Engineer: How does a binder cover exposed hydrophobic side chains while also satisfying the charged groups beside them? That is the problem at this site on a nucleotidyltransferase domain protein from Acididesulfobacillus acetoxydans.

The target sequence is: MLAFEAEIADITRQIGERFNPEQVYLFGSCAKGWAHSRSDIDLCIIMPTRDKRVLVRDMLLELNYERDVDIVVYTPEEWSKHSQDPSTFANVIRRTGVKLRG

The starting binder is this nanobody: QVQLQESGGGLVQAGGSLRLSCAASGRTSSLFAMGWFRQAPGKEREFVAAVYLKYGITYYADSVKGRFTISRDNAKNTVFLQMNSLKPEDTAVYYCAGKENSFSATNESYFDYWGKGTQVTVSS

In silico complex, binder last:
Amino acid sequence: MLAFEAEIADITRQIGERFNPEQVYLFGSCAKGWAHSRSDIDLCIIMPTRDKRVLVRDMLLELNYERDVDIVVYTPEEWSKHSQDPSTFANVIRRTGVKLRG
Amino acid sequence: QVQLQESGGGLVQAGGSLRLSCAASGRTSSLFAMGWFRQAPGKEREFVAAVYLKYGITYYADSVKGRFTISRDNAKNTVFLQMNSLKPEDTAVYYCAGKENSFSATNESYFDYWGKGTQVTVSS
Repeated sequence: MLAFEAEIADITRQIGERFNPEQVYLFGSCAKGWAHSRSDIDLCIIMPTRDKRVLVRDMLLELNYERDVDIVVYTPEEWSKHSQDPSTFANVIRRTGVKLRG
Repeated sequence: QVQLQESGGGLVQAGGSLRLSCAASGRTSSLFAMGWFRQAPGKEREFVAAVYLKYGITYYADSVKGRFTISRDNAKNTVFLQMNSLKPEDTAVYYCAGKENSFSATNESYFDYWGKGTQVTVSS
């Protein structure tokens, strides 16, 4: 069972409705079952964007969440290229994360 | 935007140990990873070790696995390289590097910020 399943499901629903990403992964302590009461929800979002910092800012401003959320973004092209390379963070997410959407 | 400052280099006999430090200052909240590269005279710069700062995931070059340990103190925005069982072939200038992107931790082209380097010399 994932830690904080209801919170994670709700924020994933909001991300899907407002941003329509191609894929969403949960990673970090929540995905590994190591979460404690102050753990962040760590999300990896795969979707097109010309500016990842603006996208993350927009997500954090538009979404309704109480727990701290940390967002890492890859474009679909970046994800395709890097998620197979074991030296990348994308590969860690692919191997150890939980796909929530896509 | 981000400045990196290395310390801890010096002269040591083979089999000995050194600990390098790299302090980051400036917009350090933007850093995703930090690491160490080294360059011996007449050779290309090569990857040594790296850590993803928030997540603590580490990578090492094969030549240093089991001998070197990278660690971090996020409260002080500092990473360390503990170098044990040093060999003459570890002699090099060691550079601290940092990056904001989440791409390869071992490919120097993804690192945006670099220190000036610190000399490590291992005598036989």

Analyst: Burying greasy surface is generally favorable, but taking water from a charge is costly unless a partner replaces it. All structures here, and all verdicts on whether binding goes up, goes down or holds, are computed rather than measured. Numbering runs sequentially along each chain, without an antibody scheme. Each mutant is compared with the parent, the best design so far.

Engineer: What happens with Tyr52 to Arg and Tyr55 to Arg, in the binder's CDR2 loop?

Analyst: The starting design has no reliable placement on the target, so its contacts are unknown. Predicted affinity falls. The mutant cannot be placed either, and the effects of the two new charges cannot be separated.

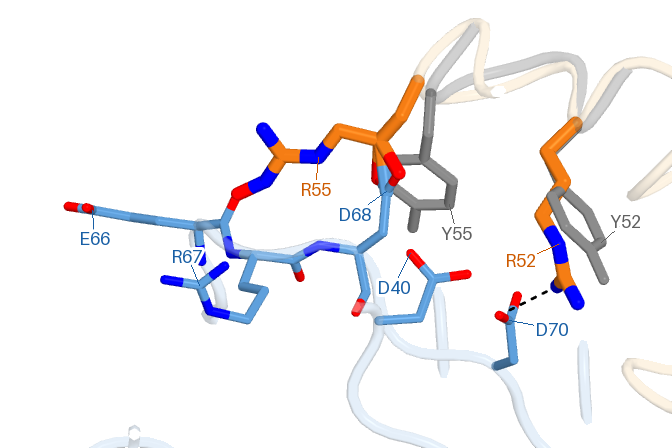
Tyr52 to Arg and Tyr55 to Arg, with old side chains gray, new ones orange, and target residues including Asp40, Asp68 and Asp70 blue. Only one of the repeated predictions is pictured each time, with dashes for its possible hydrogen bonds; the text goes by what most predictions agree on, which may be fewer bonds.

Engineer: And Tyr59 to Gln, in the same loop?

Analyst: That ranks lower. A flexible amide replaces an aromatic ring, but with neither pose settled, no contact explains the result.

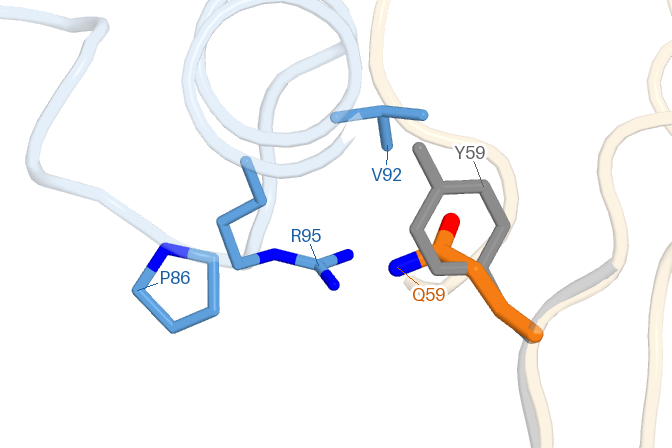
Tyr59 to Gln, with target Pro86, Val92 and Arg95.

Engineer: What about Tyr55 to Phe together with Ser104 to Ile in CDR3?

Analyst: Computed binding goes down. Both edits remove a hydroxyl, but the pose remains uncertain, and either could be responsible.

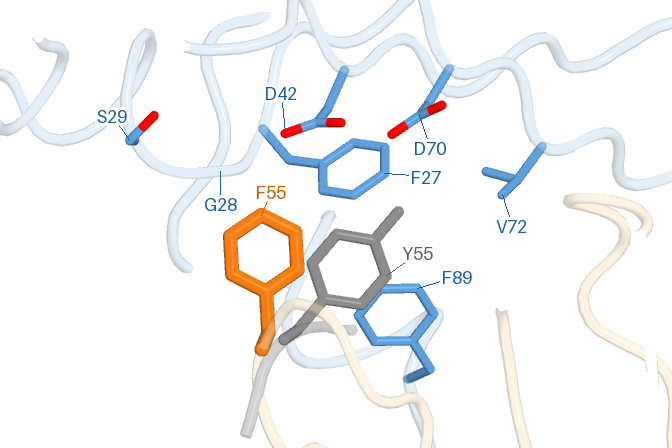
Tyr55 to Phe, with target Phe27, Asp42 and Phe89.

Engineer: Suppose the only edit is Ser104 to Leu.

Analyst: Predicted affinity decreases. The added hydrophobic bulk brings no dependable binding mode, so the cause is unclear.

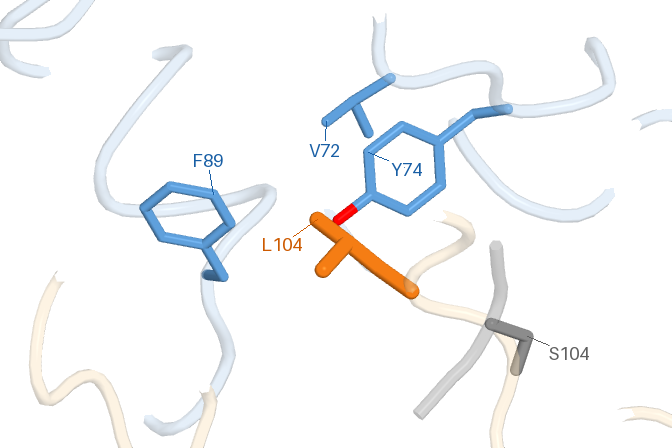
Ser104 to Leu, with target Val72, Tyr74 and Phe89.

Engineer: How does Phe103 to Tyr fare alongside Ser104 to Ile?

Analyst: This mutant ranks lower. It adds a hydroxyl at one CDR3 position and removes one next door, but its placement is too doubtful to interpret.

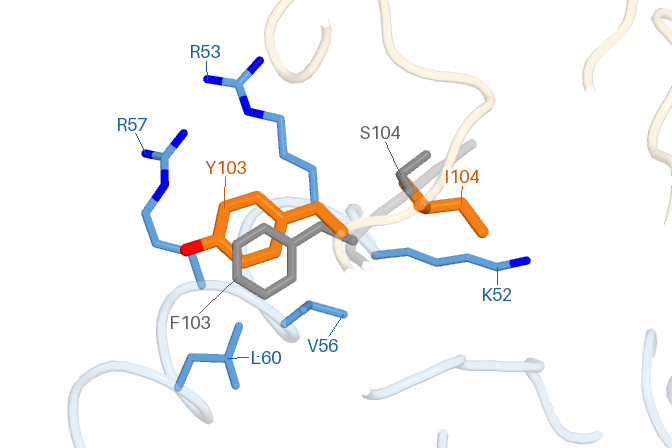
Phe103 to Tyr and Ser104 to Ile, with target Arg53, Val56 and Leu60.

Engineer: In CDR1, what does Phe32 to Leu do?

Analyst: Predicted affinity falls, again without a trustworthy structure to say why. The starting design remains the parent.

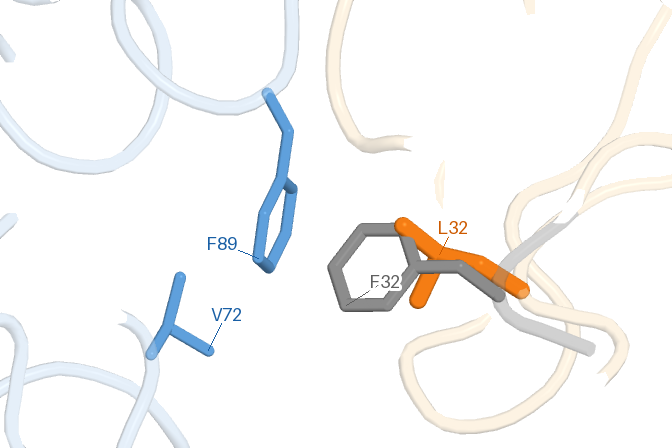
Phe32 to Leu, with target Val72 and Phe89.

Engineer: What about Tyr52 to Phe, combined with Lys99 to Gly in CDR3?

Analyst: Predicted affinity rises, and both edits are carried forward. A defined pose emerges, with the binder's Phe52 against target Thr88 and Phe89, while Gly99 makes no lasting contact. Losing the hydroxyl may make the ring easier to bury, and glycine may let CDR3 bend differently. Neither edit can take the credit alone.

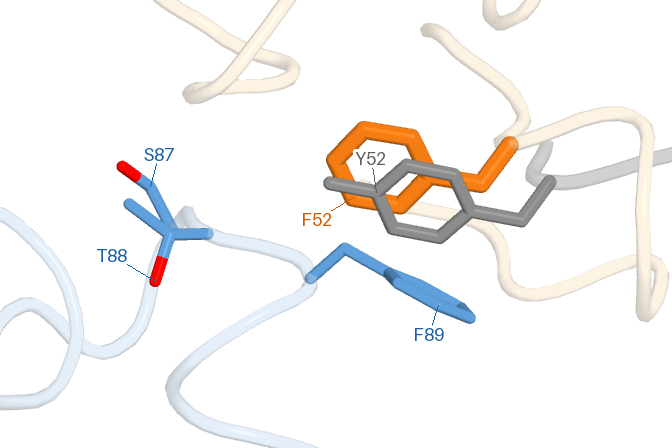
Tyr52 to Phe, with target Ser87, Thr88 and Phe89.

Engineer: On that parent, what comes of Phe32 to Met?

Analyst: The binder's Phe32 rests against target Phe89. With methionine, computed binding goes down sharply, and the pose becomes uncertain. A flexible chain probably cannot replace the flat, rigid surface that the ring offers its aromatic partner.

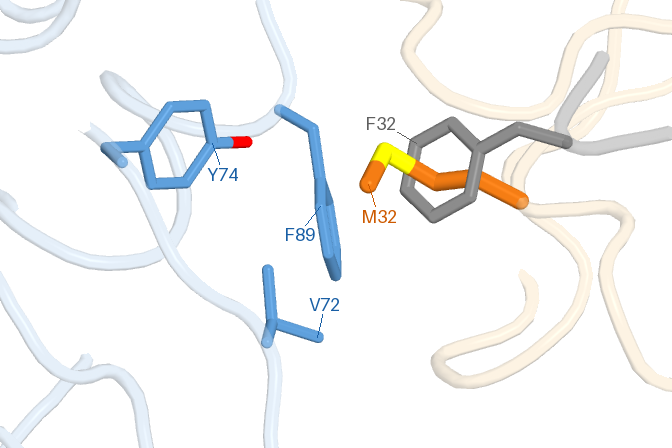
Phe32 to Met, with target Val72, Tyr74 and Phe89.

Engineer: And Phe103 to Ile?

Analyst: Phe103 touches target Tyr74, Glu78 and His82, and its backbone hydrogen-bonds to that of target Phe89. The mutant ranks higher and becomes the parent. Ile103 keeps the backbone bond and the Glu78 and His82 contacts, trading Tyr74 for target Thr88. A compact, branched side chain may fit this spot better. The gain comes even though binder Lys54, Ile57 and Tyr110 lose their packing against target Asp70, Phe89 and His82, respectively.

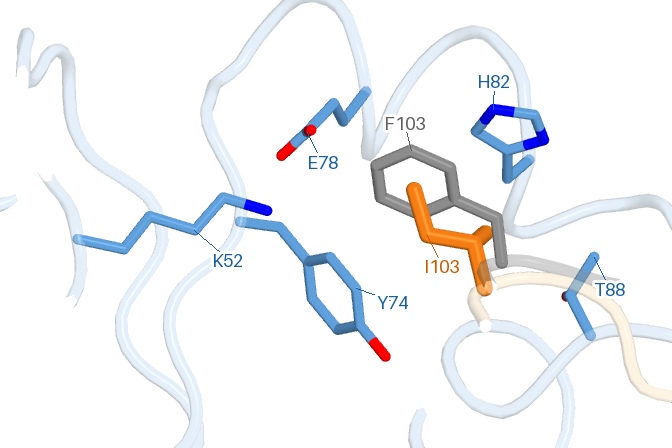
Phe103 to Ile, with target Tyr74, Glu78, His82 and Thr88.

Engineer: With Ile103 in place, what does Ser104 to Ile do by itself?

Analyst: The serine forms a hydrogen bond with target Ser87. Predicted affinity falls steeply, and the binder can no longer be placed with confidence. Isoleucine has no hydroxyl, and its branched bulk may crowd the target loop.

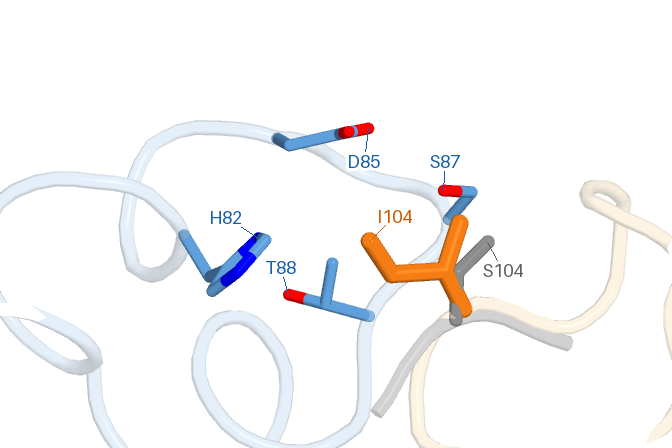
Ser104 to Ile, with target His82, Asp85, Ser87 and Thr88.

Engineer: What about Ser29 to Pro, in CDR1?

Analyst: Ser29 has no consistent contact with the target. Predicted affinity increases, so the proline is kept. It has no regular partner either, so direct contacts do not explain the gain. Proline restricts the backbone and might hold CDR1 in a useful shape.

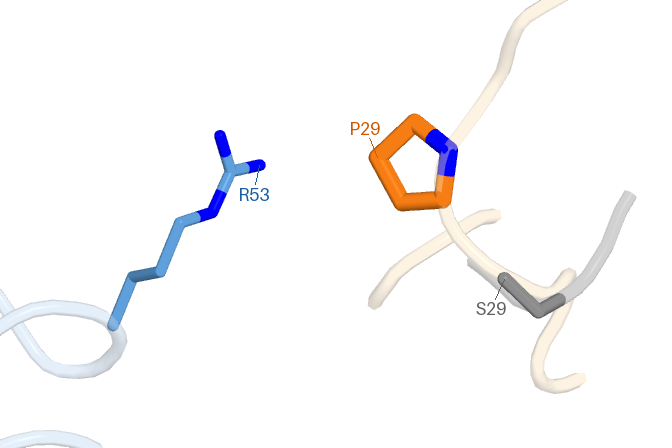
Ser29 to Pro, with target Arg53.

Engineer: How does Ile57 to Met, in CDR2, compare?

Analyst: Ile57 sits against target Val92. The mutant ranks far lower. Methionine keeps that contact and reaches target Phe89, while binder Phe32 gains target Val72 and binder Ile103 gains Tyr74 and Ala90. However, Ile103 leaves target Thr88, and the bond from binder Ser104 to Ser87 disappears. The longer chain may shift how the binder sits, so added contacts need not mean a better fit.

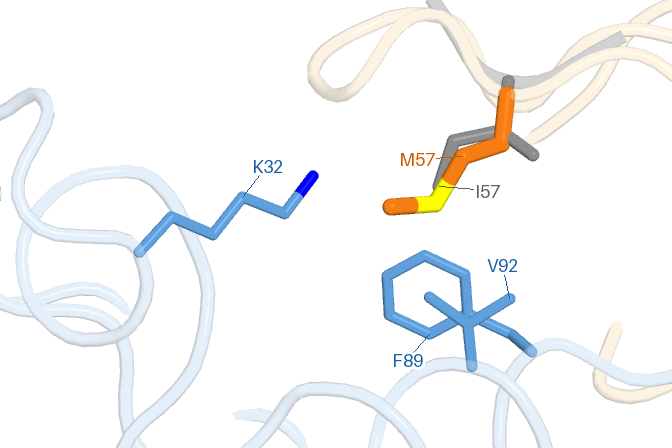
Ile57 to Met, with target Lys32, Phe89 and Val92.

Engineer: What if Pro29 to Tyr is paired with Ser104 to Asp?

Analyst: Pro29 has no stable partner, and Ser104 bonds to target Ser87. Computed binding goes down by a wide margin. Tyr29 finds no partner, while Asp104 touches target Thr88, which binder Ile103 loses, and lies near target Asp85. Repulsion between the aspartates is plausible, but removing the proline may also matter.

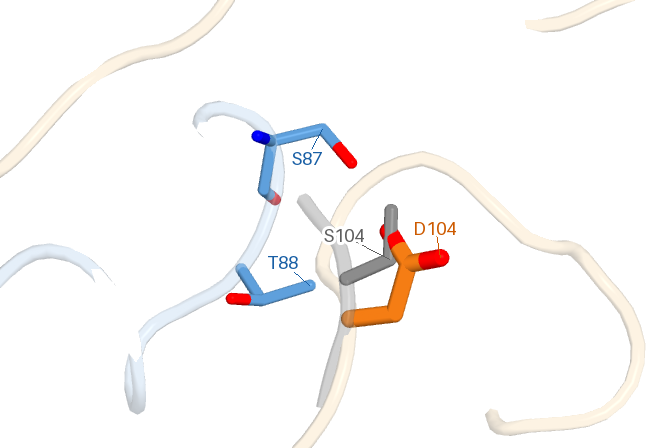
Ser104 to Asp, with target Ser87 and Thr88.

Engineer: And Phe52 to Leu?

Analyst: The ring lies against target Thr88 and Phe89. There is a large decrease in predicted affinity, and the pose is no longer well defined. Leucine is hydrophobic too, which suggests that the ring's size and flat shape are what count.

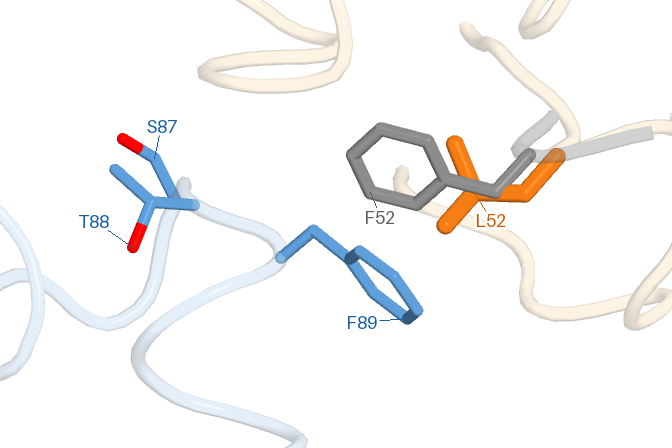
Phe52 to Leu, with target Ser87, Thr88 and Phe89.

Engineer: What does the reversal, Ile103 to Phe, do in this parent?

Analyst: Here Ile103 touches target His82 and Thr88, with the backbone bond to Phe89. The reversal ranks lower. Phenylalanine keeps His82 and that bond, exchanging Thr88 for target Tyr74 and Glu78, and binder Ile57 regains Phe89. Meanwhile, binder Lys54 and Tyr55 both lose their hold on target Asp42. The larger ring may tilt CDR2 away, and both comparisons at this position favor isoleucine.

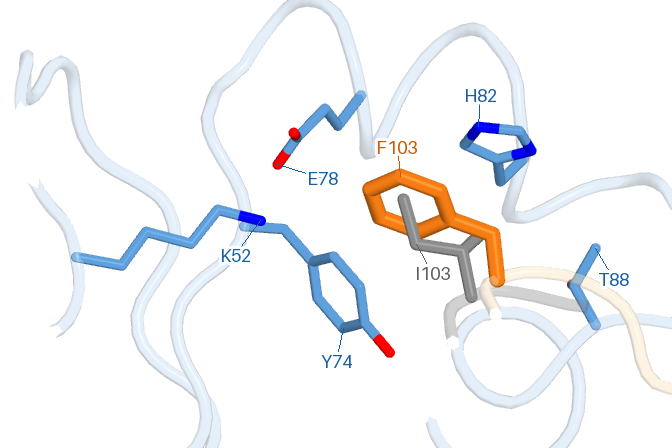
Ile103 to Phe, with target Tyr74, Glu78, His82 and Thr88.

Engineer: What about Tyr55 to Trp?

Analyst: Tyr55 lies against target Phe27, Asp42 and Phe89, and hydrogen-bonds to Asp42. Computed binding goes down. Tryptophan retains both aromatic partners and a hydrogen bond to the aspartate, but no longer nestles against it. The bulkier ring may fit this junction of polar and greasy surface less closely.

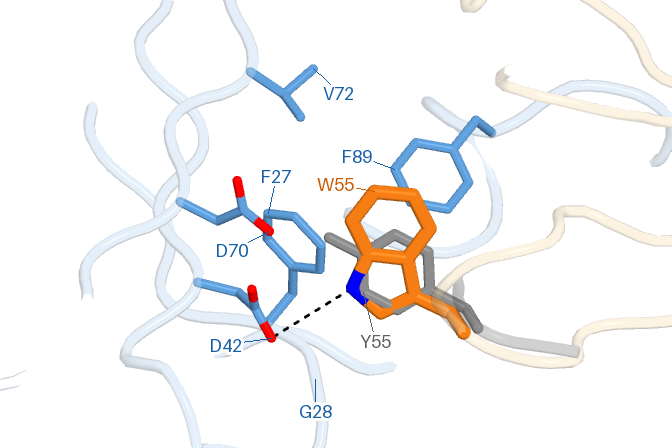
Tyr55 to Trp, with target Phe27, Asp42 and Phe89.

Engineer: And Phe111 to Ile, toward the end of CDR3?

Analyst: Phe111 makes no persistent target contact. Predicted affinity rises, and this mutant becomes the parent. Ile111 also stays out of the interface, but binder Ser102 gains a backbone hydrogen bond to target Tyr74. Binder Ile103 loses target Thr88, and binder Ser104 and Ala105 lose their bonds to Ser87. The edit probably repositions CDR3 from within, and those Ser87 bonds appear dispensable in this arrangement.

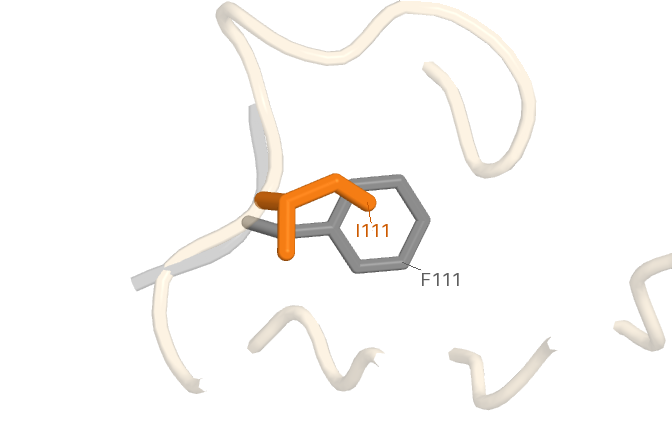
Phe111 to Ile, with no target residue near enough to be drawn.

Engineer: What happens with Tyr55 to Phe plus Tyr59 to Leu?

Analyst: Tyr55 still meets target Phe27 and Phe89 and bonds to Asp42, while Tyr59 leans on target Ser87. Predicted affinity decreases. Phe55 keeps its neighbors and adds target Asp70 and Val72, but lacks the hydrogen bond. Leu59 moves to target Val92, which binder Ile57 leaves for Phe27 and Phe89. Binder Lys54 comes against Asp70 but loses its salt bridges to target Asp40 and Asp42. Leaving those acids without partners is a likely cost, although the two edits cannot be disentangled.

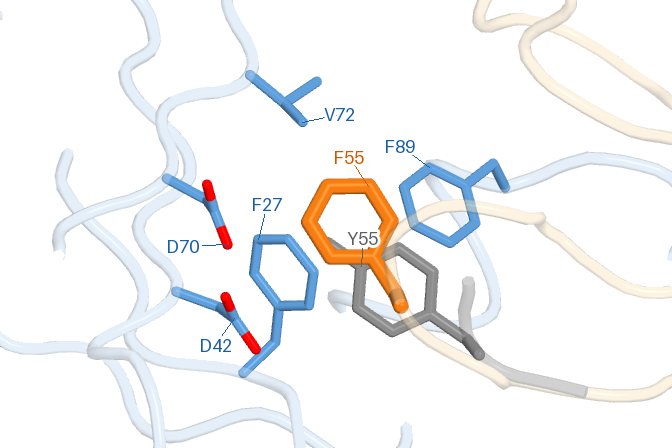
Tyr55 to Phe, with target Phe27, Asp42, Asp70, Val72 and Phe89.

Engineer: How about Tyr110 to Lys, in CDR3?

Analyst: Tyr110 presses against target His82 and hydrogen-bonds to it. The mutant ranks much lower, and its placement is unreliable. Lysine presumably cannot reproduce a broad ring with a precisely positioned hydroxyl.

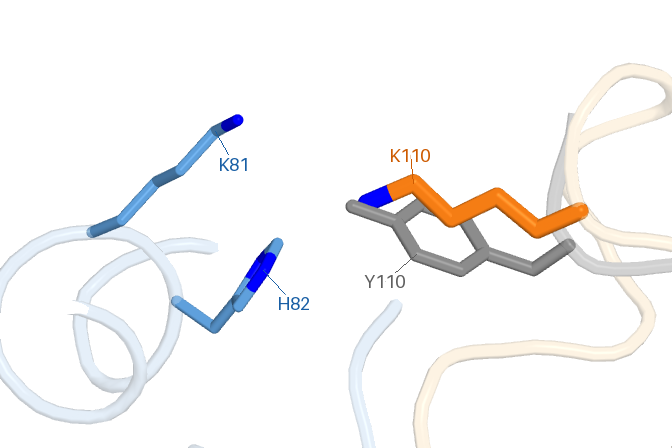
Tyr110 to Lys, with target Lys81 and His82.

Engineer: Which design comes out best overall?

Analyst: The one carrying Ser29 to Pro, Tyr52 to Phe, Lys99 to Gly, Phe103 to Ile and Phe111 to Ile. It ranks far higher than the start and has a confidently predicted interface.

Its sequence is: QVQLQESGGGLVQAGGSLRLSCAASGRTPSLFAMGWFRQAPGKEREFVAAVFLKYGITYYADSVKGRFTISRDNAKNTVFLQMNSLKPEDTAVYYCAGGENSISATNESYIDYWGKGTQVTVSS

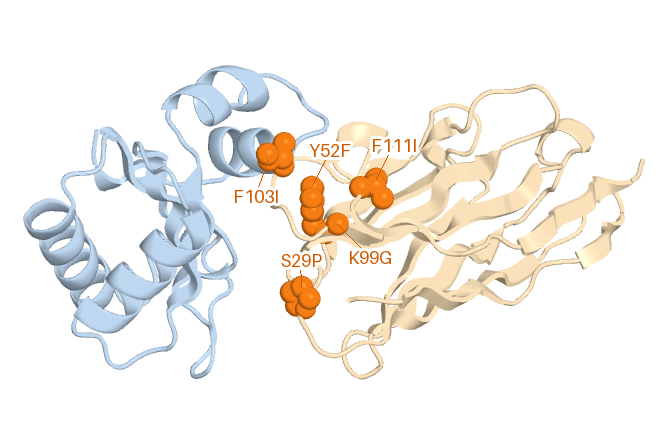
The final complex, with the target pale blue, the binder pale orange and side chains that differ from the start as orange spheres.

Engineer: So what does this target want from a binder?

Analyst: The predictions favor aromatic rings around target Phe89, supplied by binder Phe32, Phe52 and Tyr55. Beside them, the target's acids call for polar partners: binder Tyr55 hydrogen-bonds to Asp42, and binder Lys54 forms salt bridges with Asp40, Asp42 and Asp70. Binder Ile57 and Tyr59 cover target Val92 and Ser87, respectively.

In CDR3, they favor the branched Ile103 and aromatic Tyr110 against target His82, with Ile103 also pairing backbone to backbone with Phe89. Binder Glu100 adds a salt bridge to target Arg53, and binder Ser102 a backbone bond to Tyr74. Outside the contact surface, Pro29 and Ile111 are preferred, possibly for their effect on the binder's loops.

They argue against nonaromatic replacements at binder positions 32, 52 and 110, tryptophan at 55 and methionine at 57. Bulky hydrophobic side chains at 104 are also disfavored, and an acid there is suspect because target Asp85 is close. Above all, they favor close fit and partnered charges over extra hydrophobic contact.